User: The target is a YdhG-like domain-containing protein from the Terrabacteria group: MDKVFDRLRAILDPYLDALVVTVDGPGNFYLNTADVASNGRPRAFGGVQTKKNYVSYHLMPVYENPDLLRDISPKLRARMQGKSCFNFKTVDEDLFAQLADLTGRGYSDFEMQGKLSNG

The starting nanobody, numbered sequentially along its chain, is: QVQLQESGGGLVQAGGSLRLSCAASERTSSIKQMGWFRQGPGKEREFAAAIWWRGGFTYYADSVKGRFTISRDNDKNTVYLQMNSLKPDDTAVYYCAATTRLGGFLKRRISPDDYWGQGTQVTVSS

Co-folded model of the target and the binder:
């Protein structure tokens, strides 16, 4: 589980200077944007959480804009739970690269929608 | 301003290998991705490979996957493209590209605000 967590966490490394780290602990890492969502809370971007039997990758842009999921591979879609989580038990470099791509598309979508900051 | 300089192009027989290098200027701390595009004779410029500067994830066009490897040297602000099992169809001018933007990989869009090298010719003879 530690290797799976570390490698999924690396997907978020490019964003550390642009987003707000709100959780950084053993098996738990989370980023928000600087924006405030419609519910009055800081807008979530995504994160990684170790569970008992798997590691969960969270990506809120795909929750807020499901069209981002239209072209993802069937293998990546099979790892989804709910509207924004992707679950893994082992390192899969191909699927993780696809998640890195999807994360970048999510970031770009938040940027275009004005969801990264109040400006 | 980011300045990019390619090297390593040349003439090689089919089945051979070449390694391209692209060095970025000292003002590269803002670079988020670097990559390679190519433009063959009479064709549009097309994506070949990209790497995130942090995290190390890489992407390849289907036409080069398994044959080309993109890598980087953090200490030298340099990205490399190792090209193996070259085919005549790989003949092109290869351009290094960089972006300071976080959204999306280079493969999805070319932006006027991205940085480009001048290109290096790769010619693969049959």
């Amino acid at each position: 589980m530690d290797k799976v967590f570390d490698r999924l966490r690396a997907i978020l490394d490019p964003y550390l200077d642009a987003l707000v780290v709100t959780v950084d602990g053993p098996g738990n890492f989370y980023l928000n944007t600087a924006d405030v969502a419609s519910n009055g809370r800081p807008r979530a971007f995504g994160g990684v959480q170790t569970k008992k039997n798997y590691v969960s990758y969270h990506l809120m842009p795909v929750y807020e804009n499901p069209d981002l999921l239209r072209d993802i591979s069937p293998k990546l879609r099979a790892r989804m739970q709910g509207k924004s989580c992707f679950n893994f038990k082992t390192v899969d470099e191909d699927l993780f690269a696809q998640l890195a791509d999807l994360t970048g598309r999510g970031y770009s979508d938040f940027e275009m929608q004005g969801k990264l900051s109040n400006g | 301003q980011v300045q990019l300089q390619e090297s390593g192009g040349g003439l090689v027989q089919a089945g051979g290998s070449l390694r391209l290098s692209c060095a970025a200027s000292e003002r590269t701390s803002s670079i988020k991705q670097m990559g390679w595009f190519r433009q063959g004779p009479g064709k549009e410029r097309e994506f070949a490979a990209a790497i995130w500067w942090r995290g190390g994830f890489t992407y390849y066009a289907d036409s080069v996957k398994g044959r080309f490897t993109i890598s980087r040297d953090n200490d030298k602000n340099t990205v490399y493209l190792q090209m193996n099992s070259l085919k005549p169809d790989d003949t092109a001018v290869y351009y290094c590209a960089a972006t300071t933007r976080l959204g999306g990989f280079l493969k999805r869009r070319i932006s006027p605000d991205d940085y480009w090298g001048q290109g290096t010719q790769v010619t693969v003879s049959s």

Reply: All structures and binding outcomes here are computed predictions, not measurements.

User: How would R54F, in the binder's CDR2, change engagement with the target?

Reply: It is predicted to weaken engagement greatly. Arg54 lies against the target's Asp13 and Pro14, hydrogen bonds to the Asp13 backbone and forms a salt bridge with Asp17. Phenylalanine can make neither polar interaction, which probably explains why the variant cannot be placed reliably on the target.

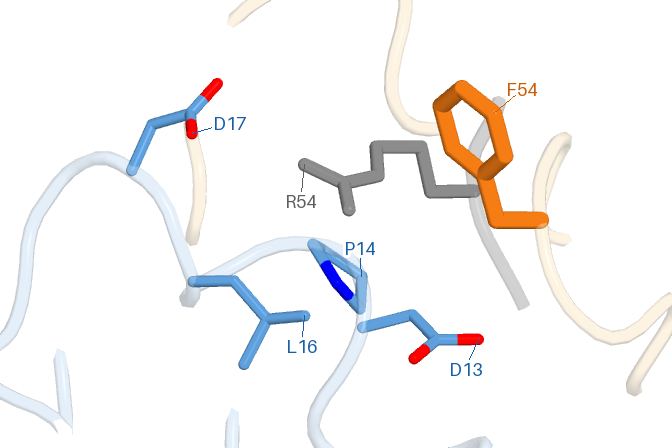
R54F beside the target's Asp13, Pro14 and Asp17, with the old side chain gray, the new one orange and target residues blue. Dashes in these pictures mark polar contacts in a single prediction; a bond that most other predictions lack is treated as absent in the text.

User: Does the G55K+Y59A+G104F+R108E variant bind more tightly than the parent sequence?

Reply: No, far less tightly, by prediction, and its position is uncertain. In the parent, the Gly55 backbone hydrogen bonds to the target's Arg7, Tyr59 rests on Ala97 and Asp101, and Arg108 pairs with Asp101. The mutations could put lysine near a positive charge and glutamate near a negative one, while removing a ring and crowding CDR3. Their effects cannot be separated.

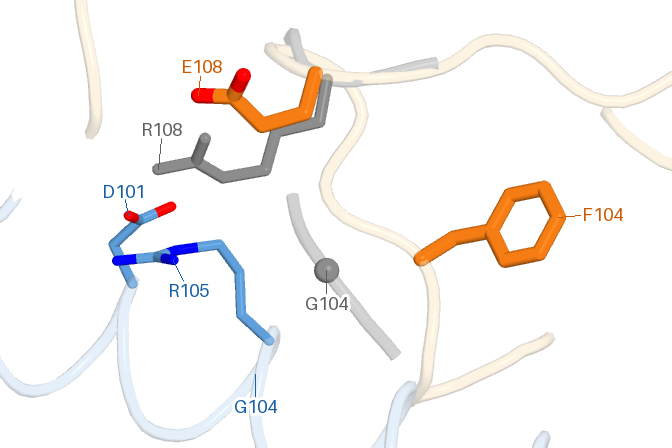
R108E and G104F overlaid on the parent's pose, near the target's Asp101, Gly104 and Arg105.

User: Does F57R+Y59F+G104L+R108K leave binding intact?

Reply: No, it is predicted to impair binding severely, leaving no dependable pose. The binder's Phe57 covers a largely nonpolar patch formed by the target's Arg7, Ala10, Ile11, Phe96, Ala97 and Ala100. Burying arginine there could be costly, though the other mutations may contribute.

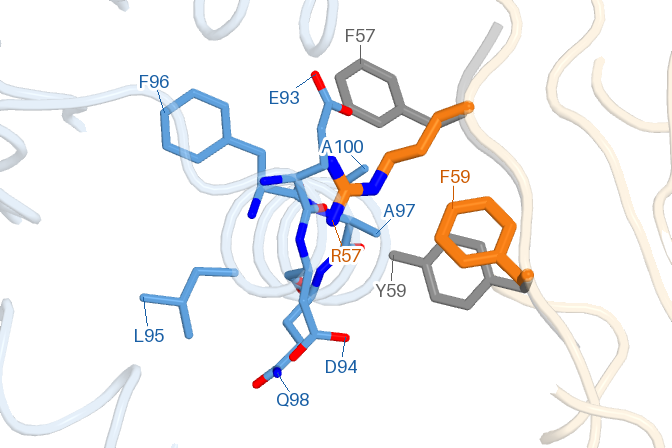
F57R and Y59F overlaid on the parent's pose, near the target's Phe96, Ala97 and Ala100.

User: What would F57D alone do to engagement?

Reply: It weakens predicted engagement sharply, and the binding mode becomes unclear. Aspartate is too short to cover the patch and would have to shed water to sit among hydrophobic groups. The target's nearby Arg7 apparently offers too little compensation.

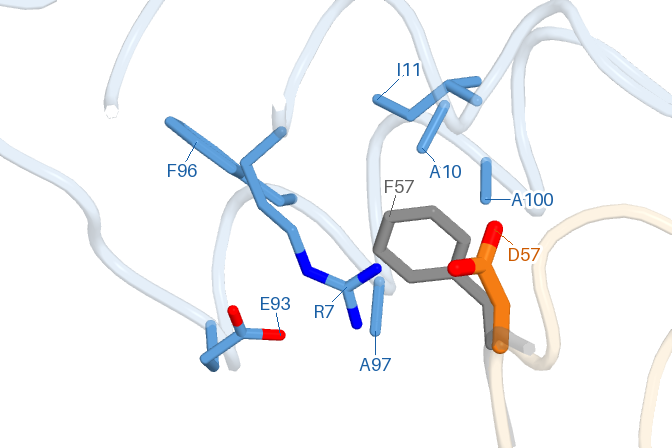
F57D overlaid on the parent's pose, among the target's Arg7, Ala10, Ile11, Phe96 and Ala100.

User: Is F57M+Y59R+G104K+R108Y a tighter binder than the parent sequence?

Reply: No, it is expected to bind far less tightly, with no settled pose. Methionine keeps position 57 nonpolar but lacks a flat ring, and tyrosine cannot reproduce the salt bridge from Arg108 to the target's Asp101. Positions 59 and 104 also gain charges, so no one cause stands out.

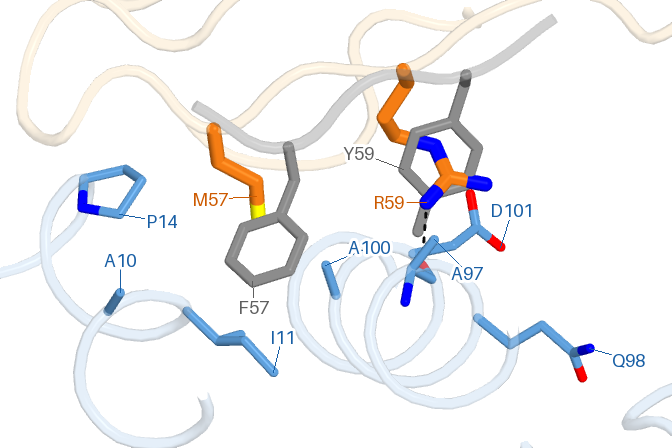
F57M and Y59R with the target's Ala10, Ile11, Ala97, Ala100 and Asp101.

User: Does binding survive G55Y?

Reply: No, modelled binding is badly impaired and the pose is unreliable. Gly55 reaches the target's Arg7 through its backbone. Glycine permits close approaches and backbone angles that other residues resist, so tyrosine may crowd the site or distort CDR2.

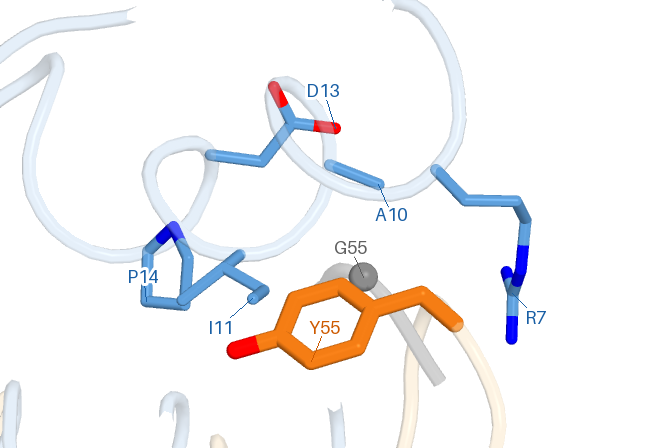
G55Y near the target's Arg7, Ala10 and Ile11.

User: How would L102F, in CDR3, change engagement?

Reply: It is predicted to weaken it greatly. Leu102 nestles against the target's Pro14, Tyr15 and Tyr107, while the variant has no convincing placement. Phenylalanine is hydrophobic too, so its larger, rigid shape is the likely problem.

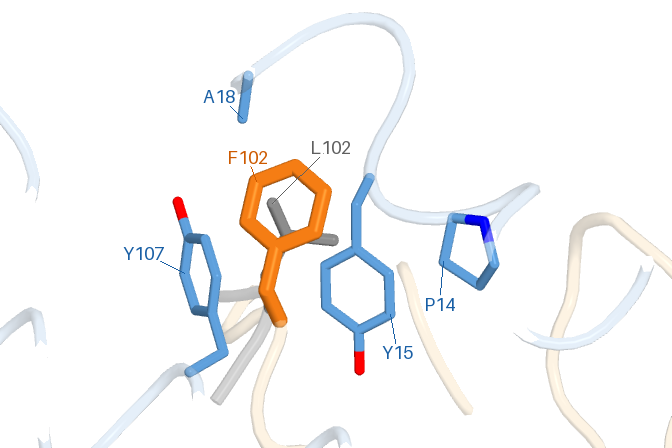
L102F beside the target's Pro14, Tyr15 and Tyr107.

User: Does F57I+Y59F+L102I+F105L bind more tightly than the parent sequence?

Reply: No, the prediction is much looser binding, without a trustworthy pose. These chemically mild swaps reshape much of the binder's contact surface, including Phe105, which lies against the target's Ala100 and Asp101. Together they suggest that hydrophobicity is insufficient without the matching shape.

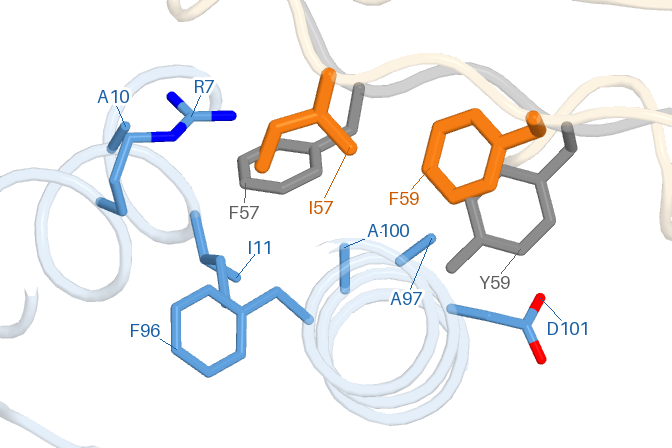
F57I and Y59F with the target's Ile11, Phe96, Ala97, Ala100 and Asp101.

User: Does W52T+G103Y+F105P+R108K leave binding intact?

Reply: No, it impairs predicted binding, and the pose is in doubt. The binder loses the Trp52 ring that meets the target's Pro14 and the Phe105 ring beside Ala100 and Asp101. Tyrosine also adds bulk where Gly103 only grazes the target. Any of these, or the shorter lysine at 108, could contribute.

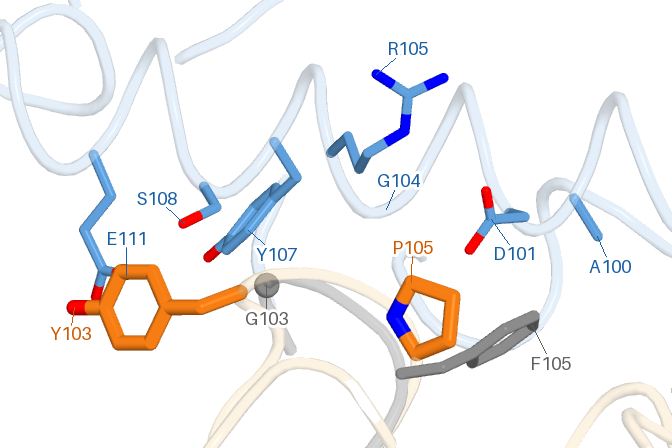
G103Y and F105P overlaid on the parent's pose, near the target's Ala100, Asp101, Tyr107 and Ser108.

User: How would G104N affect engagement?

Reply: Computed engagement falls steeply, and no clear pose emerges. The binder's Gly104 only brushes the target's Gly104, Arg105 and Ser108, so lost contacts hardly explain this. Asparagine may fit poorly against that helix or alter the loop's shape.

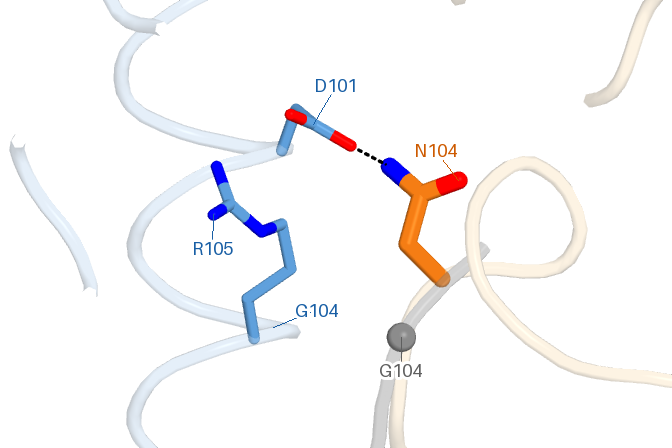
G104N near the target's Asp101, Gly104 and Arg105.

User: Does the F57L variant bind more tightly than the parent sequence?

Reply: No, far less tightly in the prediction, with an uncertain placement. Leucine preserves hydrophobicity but offers less surface. Spanning the target from Ala10 and Ile11 across to Phe96 and Ala100 seems to require the broad ring.

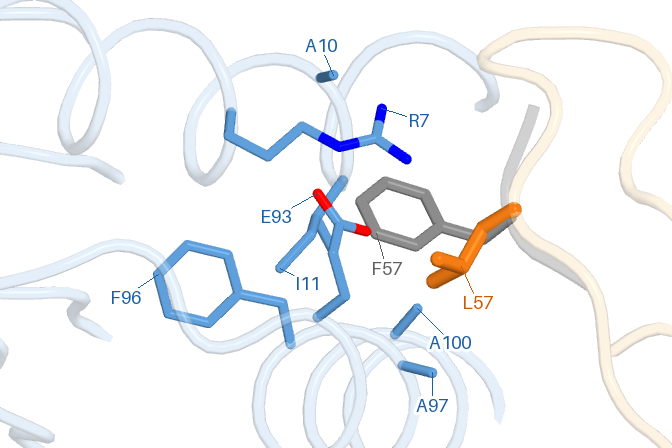
F57L overlaid on the parent's pose, among the target's Ala10, Ile11, Phe96 and Ala100.

User: Is binding preserved with R54H?

Reply: No, it is predicted to suffer severely, with no reliable binding mode. Histidine can donate a hydrogen bond, but it is shorter than arginine and mostly neutral. It probably cannot serve both the target's Asp13 backbone and Asp17.

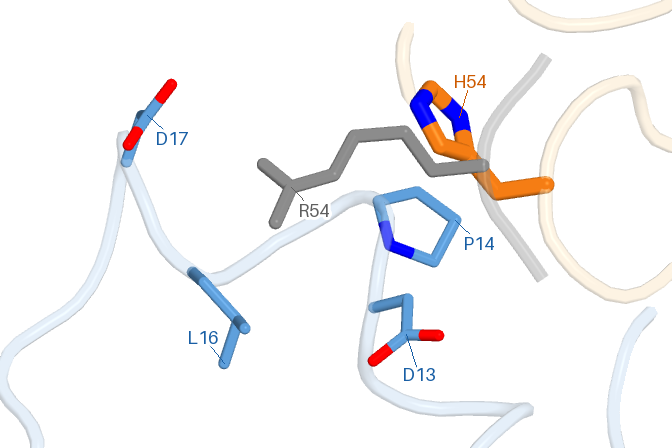
R54H beside the target's Asp13, Pro14 and Asp17.

User: How would R54W change engagement?

Reply: It greatly weakens modelled engagement and leaves the pose unresolved. Tryptophan offers a large surface and a hydrogen bond donor, but no charge for the target's Asp17. Like phenylalanine and histidine, it points to a need for arginine's reach and positive charge.

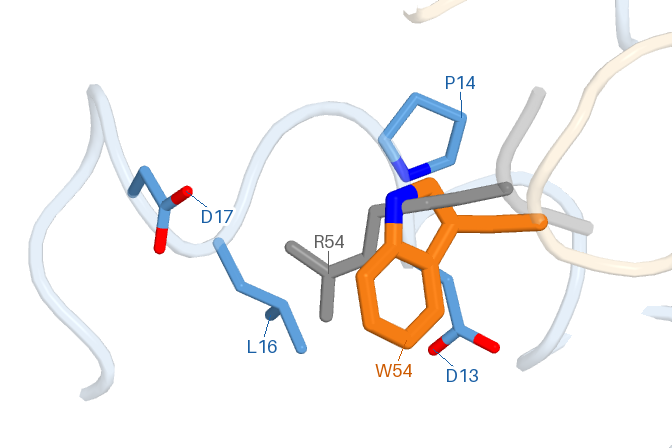
R54W beside the target's Asp13, Pro14 and Asp17.

User: Does G103R give tighter binding than the parent sequence?

Reply: No, binding is expected to be much weaker, and the variant cannot be positioned with confidence. The binder's Gly103 skims the target's Gly104, Tyr107 and Ser108. Such light contacts do not explain the loss, but there may be little room for a side chain, or the loop may need glycine's flexibility.

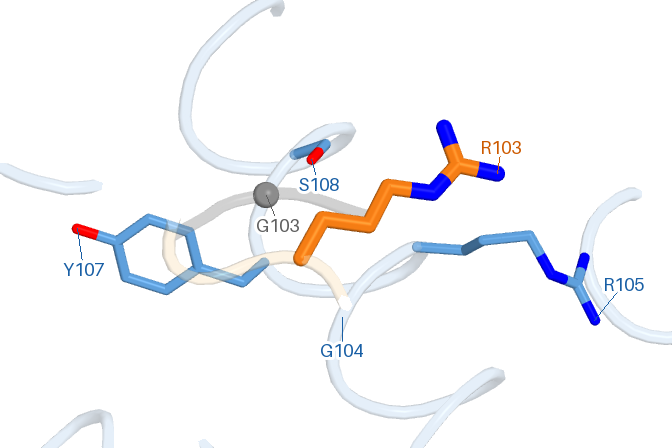
G103R near the target's Gly104, Arg105, Tyr107 and Ser108.

User: Does W52F+Y59F+L106M+R109Y leave binding intact?

Reply: Yes, and it greatly improves predicted binding, so this becomes the parent sequence. Trp52 touches the target's Pro14, whereas the smaller Phe52 rests on Ala100. Phe59 gives up tyrosine's contacts with Ala97 and Asp101, and Phe57 also slips off Ala97. Positions 106 and 109 make no persistent target contact before or after.

These contacts do not account for so large a gain. The loops may settle into a more suitable shape, but no individual mutation can take the credit.

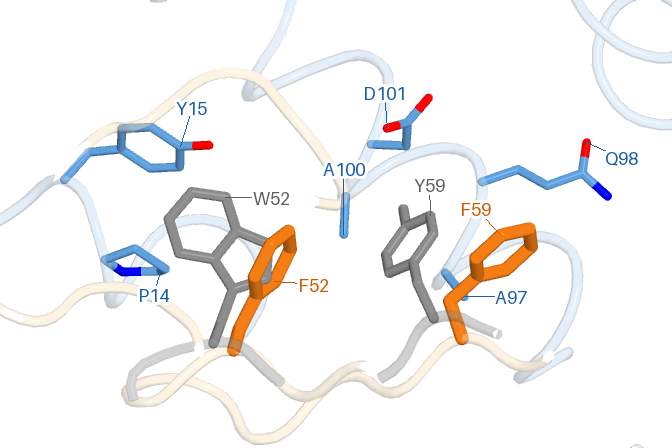
W52F and Y59F with the target's Pro14, Ala97, Ala100 and Asp101.

User: How would G104P change this parent's engagement?

Reply: It strengthens predicted engagement and is carried into the parent sequence. The binder's glycine only grazes the target's Asp101, Gly104 and Arg105, while proline sits snugly against Gly104 and Arg105. A target glycine leaves room for a compact ring, and proline may also hold CDR3 in a useful shape, which asparagine would not.

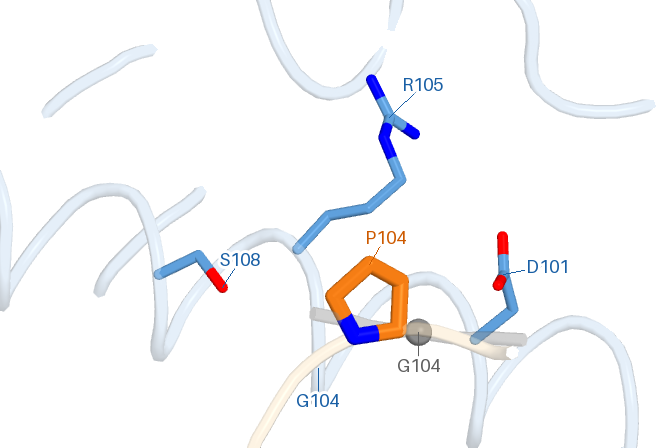
G104P with the target's Asp101, Gly104, Arg105 and Ser108.

User: Does the P104I variant bind more tightly than the parent sequence?

Reply: No, it is predicted to bind far less tightly. Ile104 gains a backbone hydrogen bond to the target's Ser108 but loses proline's close fit against Gly104 and Arg105. The binder's neighboring Phe105 also loses its backbone hydrogen bond to Asp101. This suggests a shifted loop, with the new bond failing to repay the losses.

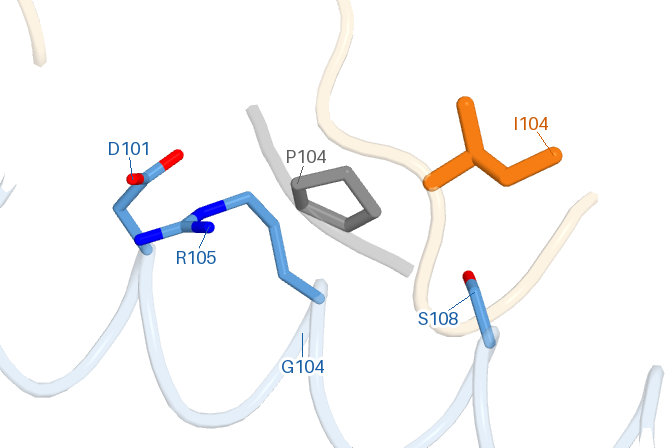
P104I with the target's Asp101, Gly104, Arg105 and Ser108.

User: Does F52L+R54Y+F57H+P104S leave binding intact?

Reply: No, computed binding is severely impaired, with no credible pose. The variant removes the ring on the target's Ala100, the charge paired with Asp17 and the proline against Gly104 and Arg105, and puts polar histidine on the nonpolar patch. Single mutations at 54, 57 and 104 are already damaging in the predictions, so the cost is probably shared.

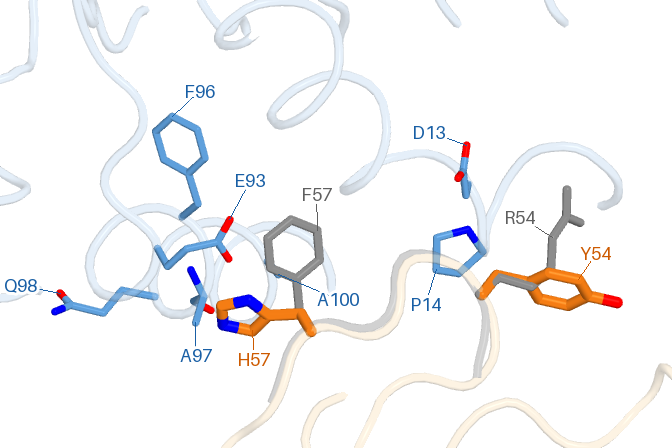
F57H and R54Y overlaid on the parent's pose, near the target's Asp13, Pro14, Phe96 and Ala100.

User: Which design is best overall?

Reply: The one carrying W52F+Y59F+G104P+L106M+R109Y, which has a confidently modelled interface and far better predicted binding than the start: QVQLQESGGGLVQAGGSLRLSCAASERTSSIKQMGWFRQGPGKEREFAAAIFWRGGFTFYADSVKGRFTISRDNDKNTVYLQMNSLKPDDTAVYYCAATTRLGPFMKRYISPDDYWGQGTQVTVSS

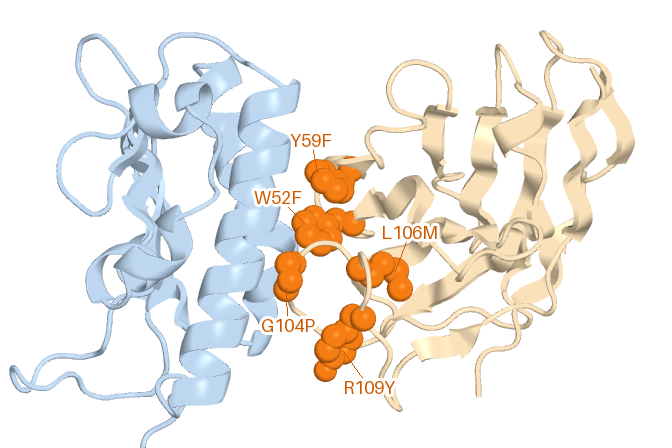
The final complex, with the target pale blue, the binder pale orange and side chains that differ from the start as orange spheres.

User: What does this target want from a binder?

Reply: The predictions favor a close fit to its helices from CDR2 and CDR3. In CDR2, that means arginine at 54 for the target's Asp13 backbone and Asp17, glycine at 55 for the backbone bond to Arg7, and phenylalanine at 57 across the patch around Ala10, Ile11, Phe96 and Ala100.

In CDR3, they favor leucine at 102 against the target's Pro14, Tyr15 and Tyr107, glycine at 103, and proline at 104 against Gly104 and Arg105. The target's Asp101 receives a backbone hydrogen bond from Phe105 and a salt bridge from Lys107, where the starting design uses Arg108. The binder's Phe52, Phe59, Met106 and Tyr109 are supported only as a set, and among them only Phe52 steadily touches the target, at Ala100.

The predictions argue against aromatic replacements for Arg54, charged or smaller side chains at 57, added bulk at 55, 102 or 103, and asparagine or isoleucine at 104. Even a swap that preserves hydrophobicity can be costly when it changes the shape.